A tyrosine stands out at this site, on a helix otherwise lined with small and aliphatic side chains, near loops rich in aspartate and arginine. The target is a PSPase-like HAD-superfamily hydrolase (subfamily IB) from an unclassified Thiomonas, and the binder is a nanobody. All structures and outcomes here were computed, and none was checked by experiment.

Target: MKNNSPVWAAFDFDGTLTQRDSLLPFLRQVLGAGRLAATLTMQAPWLAAYAVGLLANDRAKARLLRHTLGGMHRSILQEHGKSYATNTLPQLLRPAMMQRLRQHQAQGHTCVLVTASLTLYTQDWGLTAGLTQVIGSELAYDENGLATGALQGKNCYGAEKAVRLRELLPSNAKLYAYGDSRGDLEMLAMADKAWVINQENDYGRKLPELK

Starting nanobody: QVQLQESGGGLVMTGGSLRLSCAVSGRTDGLYLMAWFRQAPGKEREFVSGMILIGGITYSADSVKDRFTISRDKTKNTVYLQMNSLKPEDTAVYYCAAIGFSLFARMRFPSEYDYWGQGTQVTVSS

Structure prediction before any mutation:
């Protein structure tokens, strides 16, 4: 029985499967370059406060989302999300990481995405890429279908990734985890095999062999 | 895709000043955050000073905030570190680093940075 333990592979998205943050290009598509630049300039003090540790991640993210996507109707955002997942997001992917995903899939492993990125655009991409499940951050909408800027529930970042993954993971599963060093520490710590992906090491270009 | 090249290091007496330069080339339109780090022999790389490029907001480590100033010349695609009142403990290799397309990166952590220069030696003698 124990020799048949299920094997799972959990992937972070931003900086792991993608070369960079996926949120900024999405906001550029939705707002256009001019409105995005103006908004980011107005939000710079809050972005700086986050960068130096004075503002929590979930509050910084909610503030940005409120000032970029807030007030937009769900149907318009969903159209943007689908278009982005199809037309732009594939250009952001790391080939070495996609190859690793394919290697896990070829071995019959359950592959999941665990990400702070918005499910607005990661859900459809992830299912098309053959991931069994996408665990991510979800936008909240008001009774009129307008984005509030808040997330539905908690931001899927840091310890929350590990909590959500643990709730899904079979108790006897062998877990591979892939993430960066910042928002994935807890998820990486729970894994039997973990890889830290960033631009400074070779893992962004070539991974060690999967065993 | 982005290259960083430091210059301006050298030997200087205690109390002296140096100005480090970091020339930025390649695809620079997506850069979000730039910083200077330093590494003394036998120590870990540590944050010195950084800048959010949008809005030009700067932040420096407490150990240097009264003596070092980060600045940017957008027309020359160059970031500077003005180092005044130098002390022997400032002796280190100084690195320029940059983050692209990440709005939620933490400025002080080297692991957050995508691009690094090769470093320039600063030596402060008594």
């Amino acid at each position: 029985m124990k020799n048949n333990s299920p094997v799972w592979a959990a992937f972070d998205f931003d900086g792991t499967l993608t070369q960079r943050d996926s949120l900024l290009p999405f906001l550029r598509q939705v707002l256009g370059a001019g409105r995005l630049a103006a908004t980011l300039t107005m939000q710079a003090p809050w972005l700086a406060a986050y960068a130096v540790g004075l503002l929590a991640n979930d509050r910084a993210k909610a503030r940005l989302l409120r000032h970029t996507l807030g007030g937009m109707h769900r149907s318009i955002l969903q159209e943007h999300g689908k278009s982005y997942a199809t037309n732009t997001l594939p250009q952001l992917l790391r080939p070495a990481m996609m190859q690793r995903l394919r290697q896990h899939q070829a071995q019959g492993h359950t592959c999941v995405l665990v990400t702070a990125s918005l499910t607005l655009y990661t859900q459809d991409w992830g299912l098309t890429a053959g991931l069994t499940q996408v665990i991510g951050s979800e936008l909240a909408y008001d009774e009129n279908g307008l984005a509030t800027g808040a997330l539905q529930g908690k931001n899927c970042y840091g310890a929350e990734k590990a909590v959500r993954l643990r709730e899904l993971l079979p108790s006897n599963a062998k877990l591979y985890a892939y993430g960066d060093s910042r928002g994935d520490l807890e998820m990486l710590a729970m894994a039997d095999k973990a890889w830290v992906i960033n631009q400074e090491n070779d893992y962004g270009r070539k991974l060690p062999e999967l065993k | 895709q982005v290259q960083l090249q430091e210059s301006g290091g050298g030997l200087v007496m205690t109390g002296g000043s140096l100005r480090l330069s970091c020339a930025v080339s390649g695809r620079t339109d997506g850069l979000y955050l730039m910083a200077w780090f330093r590494q003394a022999p036998g120590k870990e790389r540590e944050f010195v000073s950084g800048m959010i490029l949008i809005g030009g907001i700067t932040y420096s480590a407490d150990s240097v905030k009264d003596r070092f100033t980060i600045s940017r010349d957008k027309t020359k695609n160059t970031v500077y570190l003005q180092m005044n009142s130098l002390k022997p403990e400032d002796t280190a290799v100084y690195y320029c680093a940059a983050i692209g397309f990440s709005l939620f990166a933490r400025m002080r952590f080297p692991s957050e940075y995508d691009y690094w220069g090769q470093g320039t030696q600063v030596t402060v003698s008594s």

Numbering runs sequentially along each chain, without an antibody scheme. Initially, the binder's CDR2 lay along the target's helical surface, while Phe104 in CDR3 nestled among target Tyr50, Ala60, Lys61 and Leu64.

### Variant 1

G55D replaced a CDR2 glycine that grazed target Ala44. If I had to sum up the prediction in a word, it'd be neutral. The binder shifted, and Asp55 found no lasting partner, probably leaving its charge with little to do. The starting design stayed.

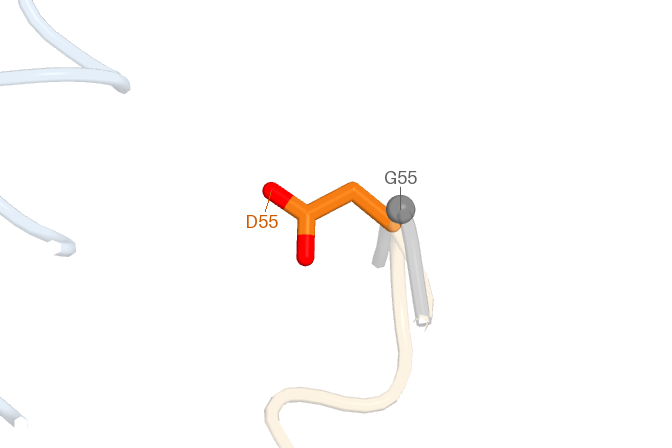
G55D, with the old binder laid onto the new pose, the old residue gray, the new orange, and no target residue (otherwise blue) near enough to draw. Only one of the repeated predictions is pictured each time, with dashes for its possible hydrogen bonds; the text goes by what most predictions agree on, which may be fewer bonds.

### Variant 2

Y32F+Y59N+D114N changed one residue in each CDR. Tyr59 had rested on target Val52, while Tyr32 and Asp114 brushed target Leu47 and Gln199, respectively. Applied to this binder, the set was predicted to be neutral, and it was dropped. Asn59 still met target Val52, and the other two remained marginal, which may explain the tie.

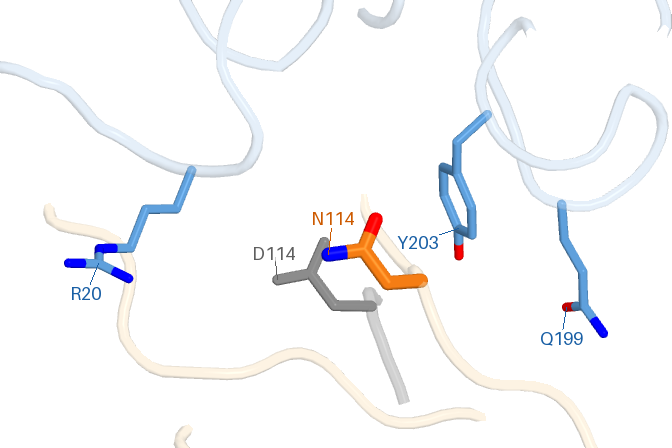
D114N with target Arg20, Gln199 and Tyr203.

### Variant 3

Y32D+F101Y+L103R changed Tyr32 and two CDR3 residues. Phe101 had lain against target Arg20 and shared a backbone hydrogen bond with Asp21, while Leu103 touched target Leu24 and Leu40. The modelled bond with the target was far weaker than in the starting design. No reliable pose emerged. A charged arginine among leucines was a plausible culprit, though it was not tested alone.

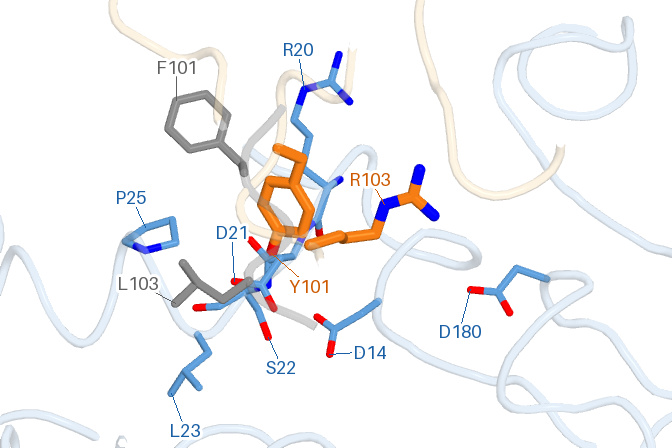
F101Y+L103R laid onto the earlier pose, with target Asp14, Arg20, Asp21 and Leu23 among those drawn.

### Variant 4

CDR3 was altered by L103P+F109M+E112L+Y115F. Only Leu103, on the target leucines, and Glu112, on target Arg182, had held steady contacts. The predicted grip was greatly loosened, with no dependable pose. Proline may have distorted the loop, or leucine may have suited the arginine poorly.

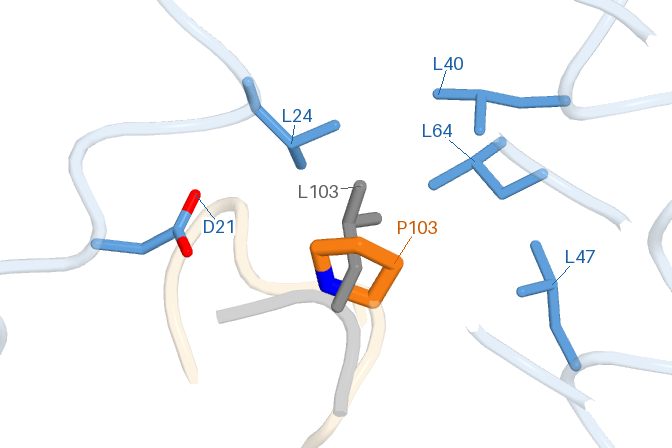
L103P with target Asp21, Leu24, Leu40, Leu47 and Leu64.

### Variant 5

L33G+Y59F+G100R+Y115E revisited both Tyr59 and Tyr115, and changed Leu33 (CDR1) and Gly100 (CDR3), which had skimmed target Ala51 and Arg20, respectively. In silico, affinity declined sharply. The binder could not be placed reliably, so repulsion between its new arginine and target Arg20 is only a guess.

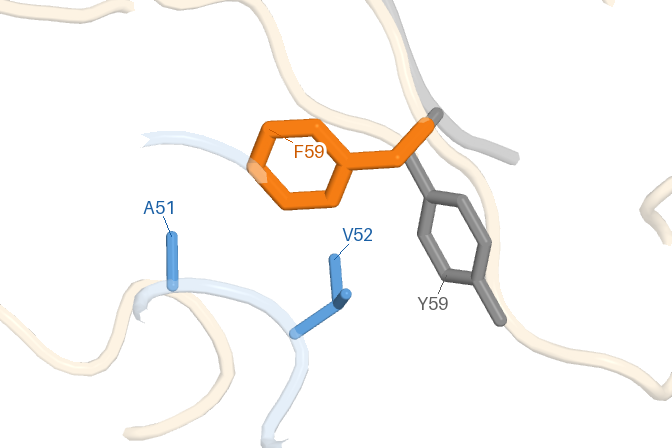
Y59F with target Ala51 and Val52.

### Variant 6

D114A trimmed the CDR3 aspartate that brushed target Gln199. In a word, the prediction was better, and this became the best design so far. Ala114 kept that faint contact. Binder Leu103 gained target Leu23 and Leu64 as CDR2 lost some packing, but both neutral variants had shown the same trade, so the contacts did not explain the gain.

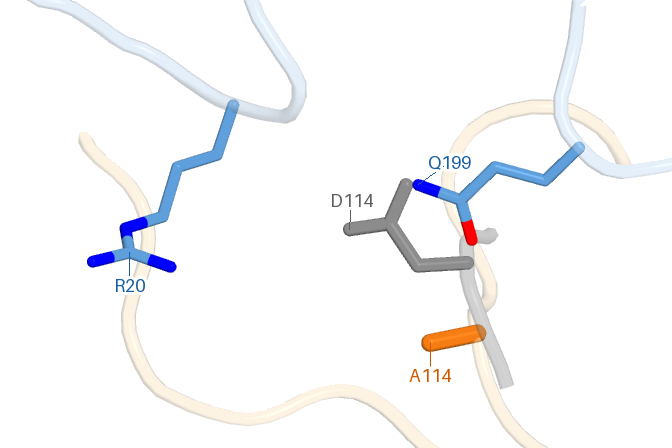
D114A with target Arg20 and Gln199.

### Variant 7

S102Y+R106F+F109D replaced three CDR3 residues. Arg106 had leaned on target Tyr50, while Ser102 and Phe109 grazed target Asp21 and Arg182. The set was predicted to be highly detrimental to binding. In a shifted pose, Tyr102 met target Asp21, and Phe106 lay over target Ala51, Val52 and Gly53. Losing the arginine's contact with the tyrosine may have contributed.

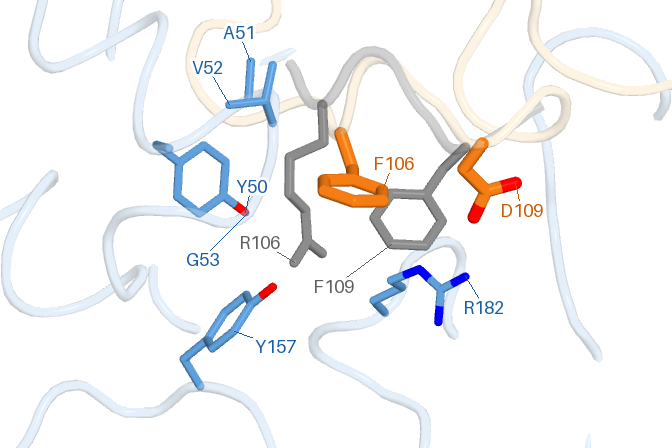
R106F+F109D with target Tyr50, Ala51, Val52, Gly53, Tyr157 and Arg182.

### Variant 8

I52G+F101G+A114D removed Ile52 (CDR2) from target Ala48 and Phe101 from target Leu24 and Leu40, and restored the aspartate near target Gln199. The computed bond was stronger than in the D114A design, and this variant was carried forward.

The binder moved, bringing Ile54 onto target Leu40 and Ile57 onto target Ala44 and Pro45. Asp114 gained a backbone hydrogen bond with target Tyr203, despite approaching the target's like-charged Asp180. The glycines touched little themselves, but may have made room for this seating.

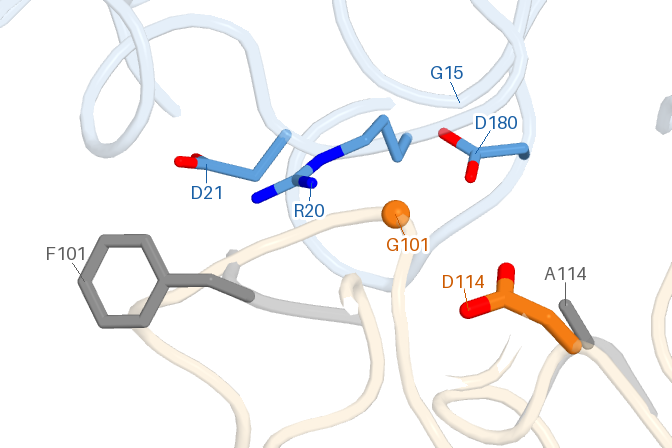
F101G+A114D, with the old binder laid onto the new pose, beside target Gly15, Arg20, Asp21 and Asp180.

### Variant 9

The binder was altered by R108F, at a CDR3 arginine that only just reached target Ala51. Its predicted grip was thereby loosened a great deal. Phe108 settled against target Val52, a reasonable hydrophobic pairing that left the loss unexplained.

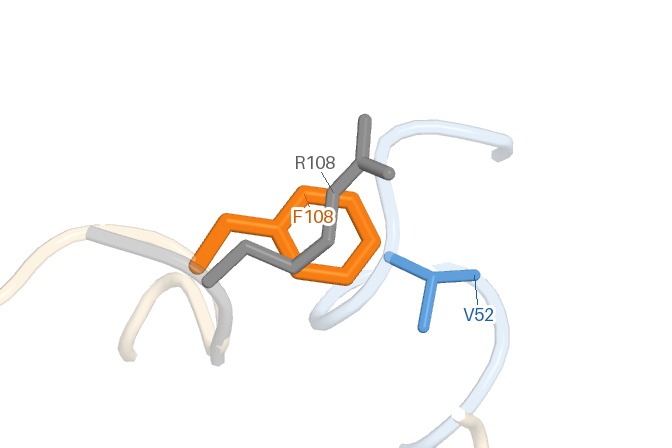
R108F with target Val52.

### Variant 10

R27S+M107S+Y115L replaced Arg27 (CDR1), which grazed target Gln19, and Tyr115, which rested on target Tyr203. Met107 (CDR3) had held target Ala51 through packing and a backbone hydrogen bond. In silico, affinity declined relative to the best design so far. Ser107 kept those contacts and added a hydrogen bond, but Leu115 left target Tyr203. I suspect the lost aromatic pairing, though no replacement was isolated.

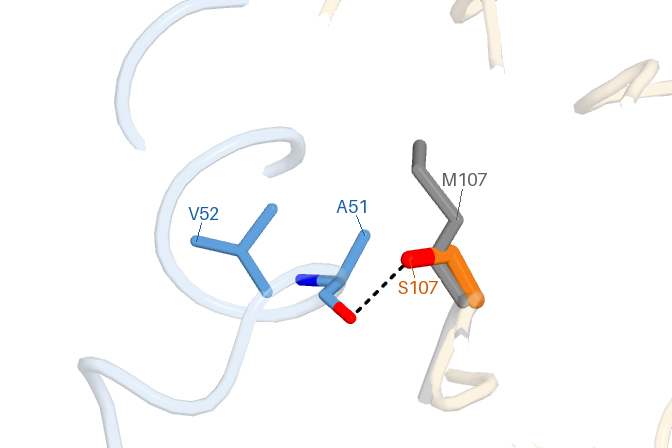
M107S with target Ala51 and Val52.

### Variant 11

G30S+Y32F+R108F+F109I spanned CDR1 and CDR3. Gly30 and Arg108 had lightly touched target Arg20 and Ala51, Tyr32 had no steady partner, and Phe109 lay against target Arg182. My word for this prediction would be better, and all four were kept.

Ser30 now pressed on target Arg20, and Phe32 on target Asp21 and Leu24. Phe108 met target Val52, while Ile109 disengaged. Since R108F alone had fared badly, the gain seemingly needed the other replacements, perhaps through closer CDR1 packing.

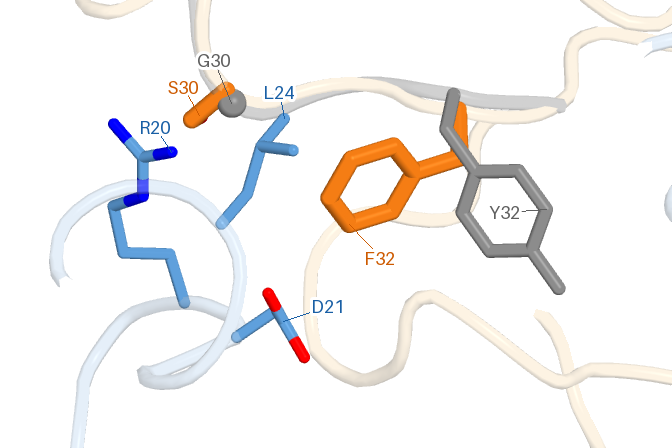
Y32F+G30S with target Arg20, Asp21 and Leu24.

### Variant 12

I99L+L103V+R106H+D114K fell within CDR3. Ile99 had skimmed target Arg182, and Leu103's backbone bonded to target Asp21. Arg106 hydrogen-bonded to the target backbone at Tyr50 and Leu55, and Asp114 formed a salt bridge with target Arg182.

The set was predicted to be severely detrimental. Those polar contacts vanished and CDR1 lost packing, although Val103 found target Leu24 and Leu47. Histidine probably lacked arginine's reach, and lysine put the wrong charge in place of the bridging aspartate.

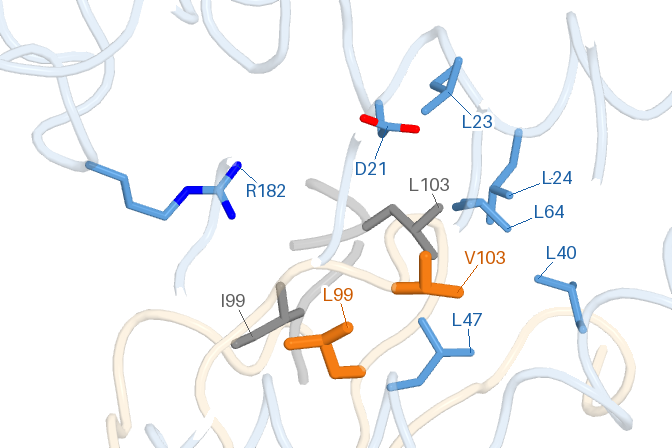
L103V+I99L with target residues including Asp21, Leu24, Leu47 and Arg182.

### Variant 13

M107P replaced the methionine whose backbone paired with target Ala51. The modelled bond with the target was far weaker than in the best design so far, and no trustworthy pose remained. Proline lacks an amide hydrogen and restricts the backbone, so it likely broke a pairing that serine had preserved.

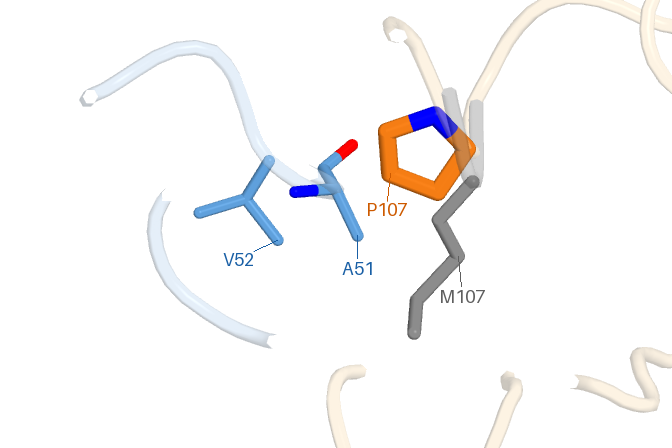
M107P laid onto the earlier pose, with target Ala51 and Val52.

### Variant 14

CDR2 was altered by Y59I, where tyrosine had covered target Val52. The predicted grip loosened. Ile59 still touched that valine, but binder Ile57 lost target Pro45, and binder Arg106 lost its bond to target Leu55. Asparagine had been tolerated here in an earlier combination, so the branched isoleucine may have unsettled its surroundings.

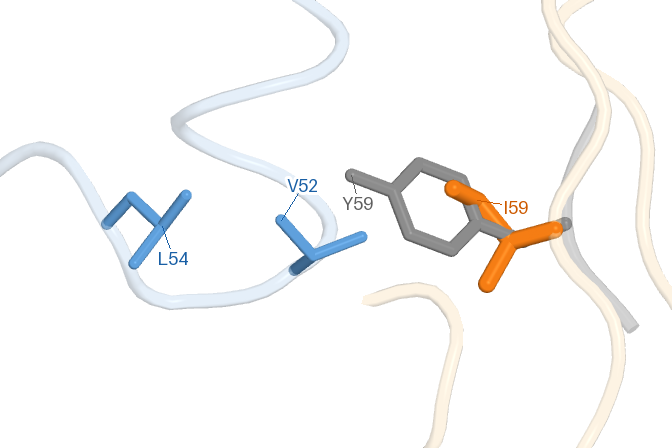
Y59I with target Val52 and Leu54.

### Variant 15

A105I+F108R+Y115F changed CDR3. Ala105 had grazed target Tyr50, Ala51 and Arg182, and Phe108 touched target Val52. Tyr115 lay on target Tyr203 and hydrogen-bonded to the backbone of target Gln19. In silico, affinity fell steeply, leaving no credible pose. Isoleucine may have crowded a tight space, and phenylalanine lacked the hydroxyl for that hydrogen bond.

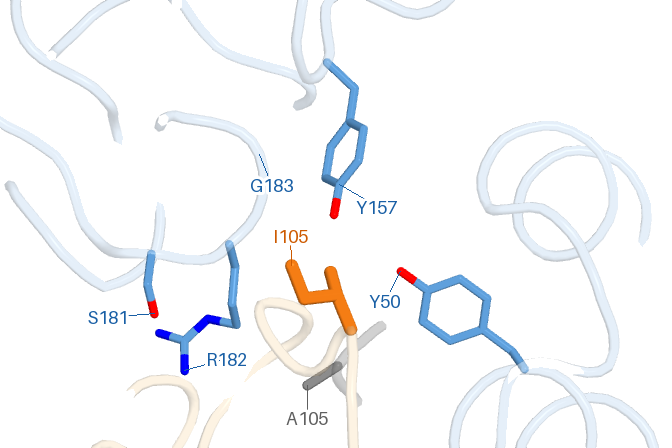
A105I laid onto the earlier pose, with target Tyr50, Tyr157, Ser181, Arg182 and Gly183.

### What this target wants

The best design overall was variant 11, carrying G30S+Y32F+I52G+F101G+R108F+F109I. It was predicted to bind far better than the start, with a confidently modelled interface.

Final nanobody: QVQLQESGGGLVMTGGSLRLSCAVSGRTDSLFLMAWFRQAPGKEREFVSGMGLIGGITYSADSVKDRFTISRDKTKNTVYLQMNSLKPEDTAVYYCAAIGGSLFARMFIPSEYDYWGQGTQVTVSS

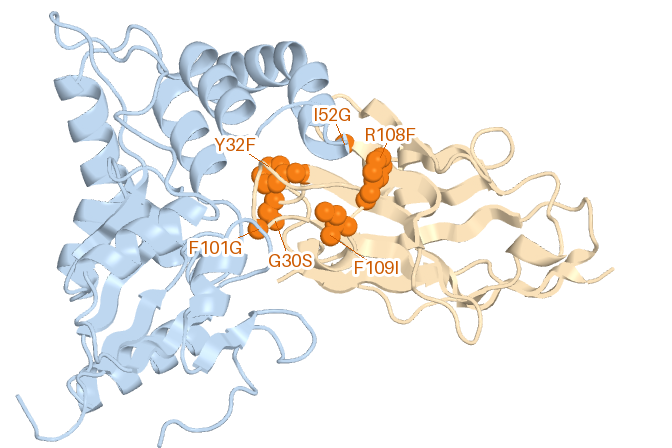
The final complex, with the target pale blue, the binder pale orange, and side chains that differ from the start as orange spheres.

The predictions favored hydrophobic side chains on the target's helices. Binder Phe104 sat between target Tyr50 and Leu64, Ile54 and Ile57 covered the target's Leu40 to Ala48 stretch, and Phe32 met target Leu24. Tyr59 and Phe108 shared target Val52, although Phe108 was favored only in combination. Glycines at binder positions 52 and 101 accompanied this fit.

Polar groups called for matching partners: binder Asp114 for target Arg182 in the final pose, Tyr115 for target Gln19 and Tyr203, and Arg106 for the target backbone at Tyr50 and Leu55. The binder's own backbone paired with target Asp21 at position 100 and target Ala51 at 107.

The predictions argued most directly against proline at binder position 107 and isoleucine at 59. On the weaker evidence of combined replacements, they also disfavored arginine or proline at 103, bulk at 100 or 105, and giving up Arg106 or Tyr115.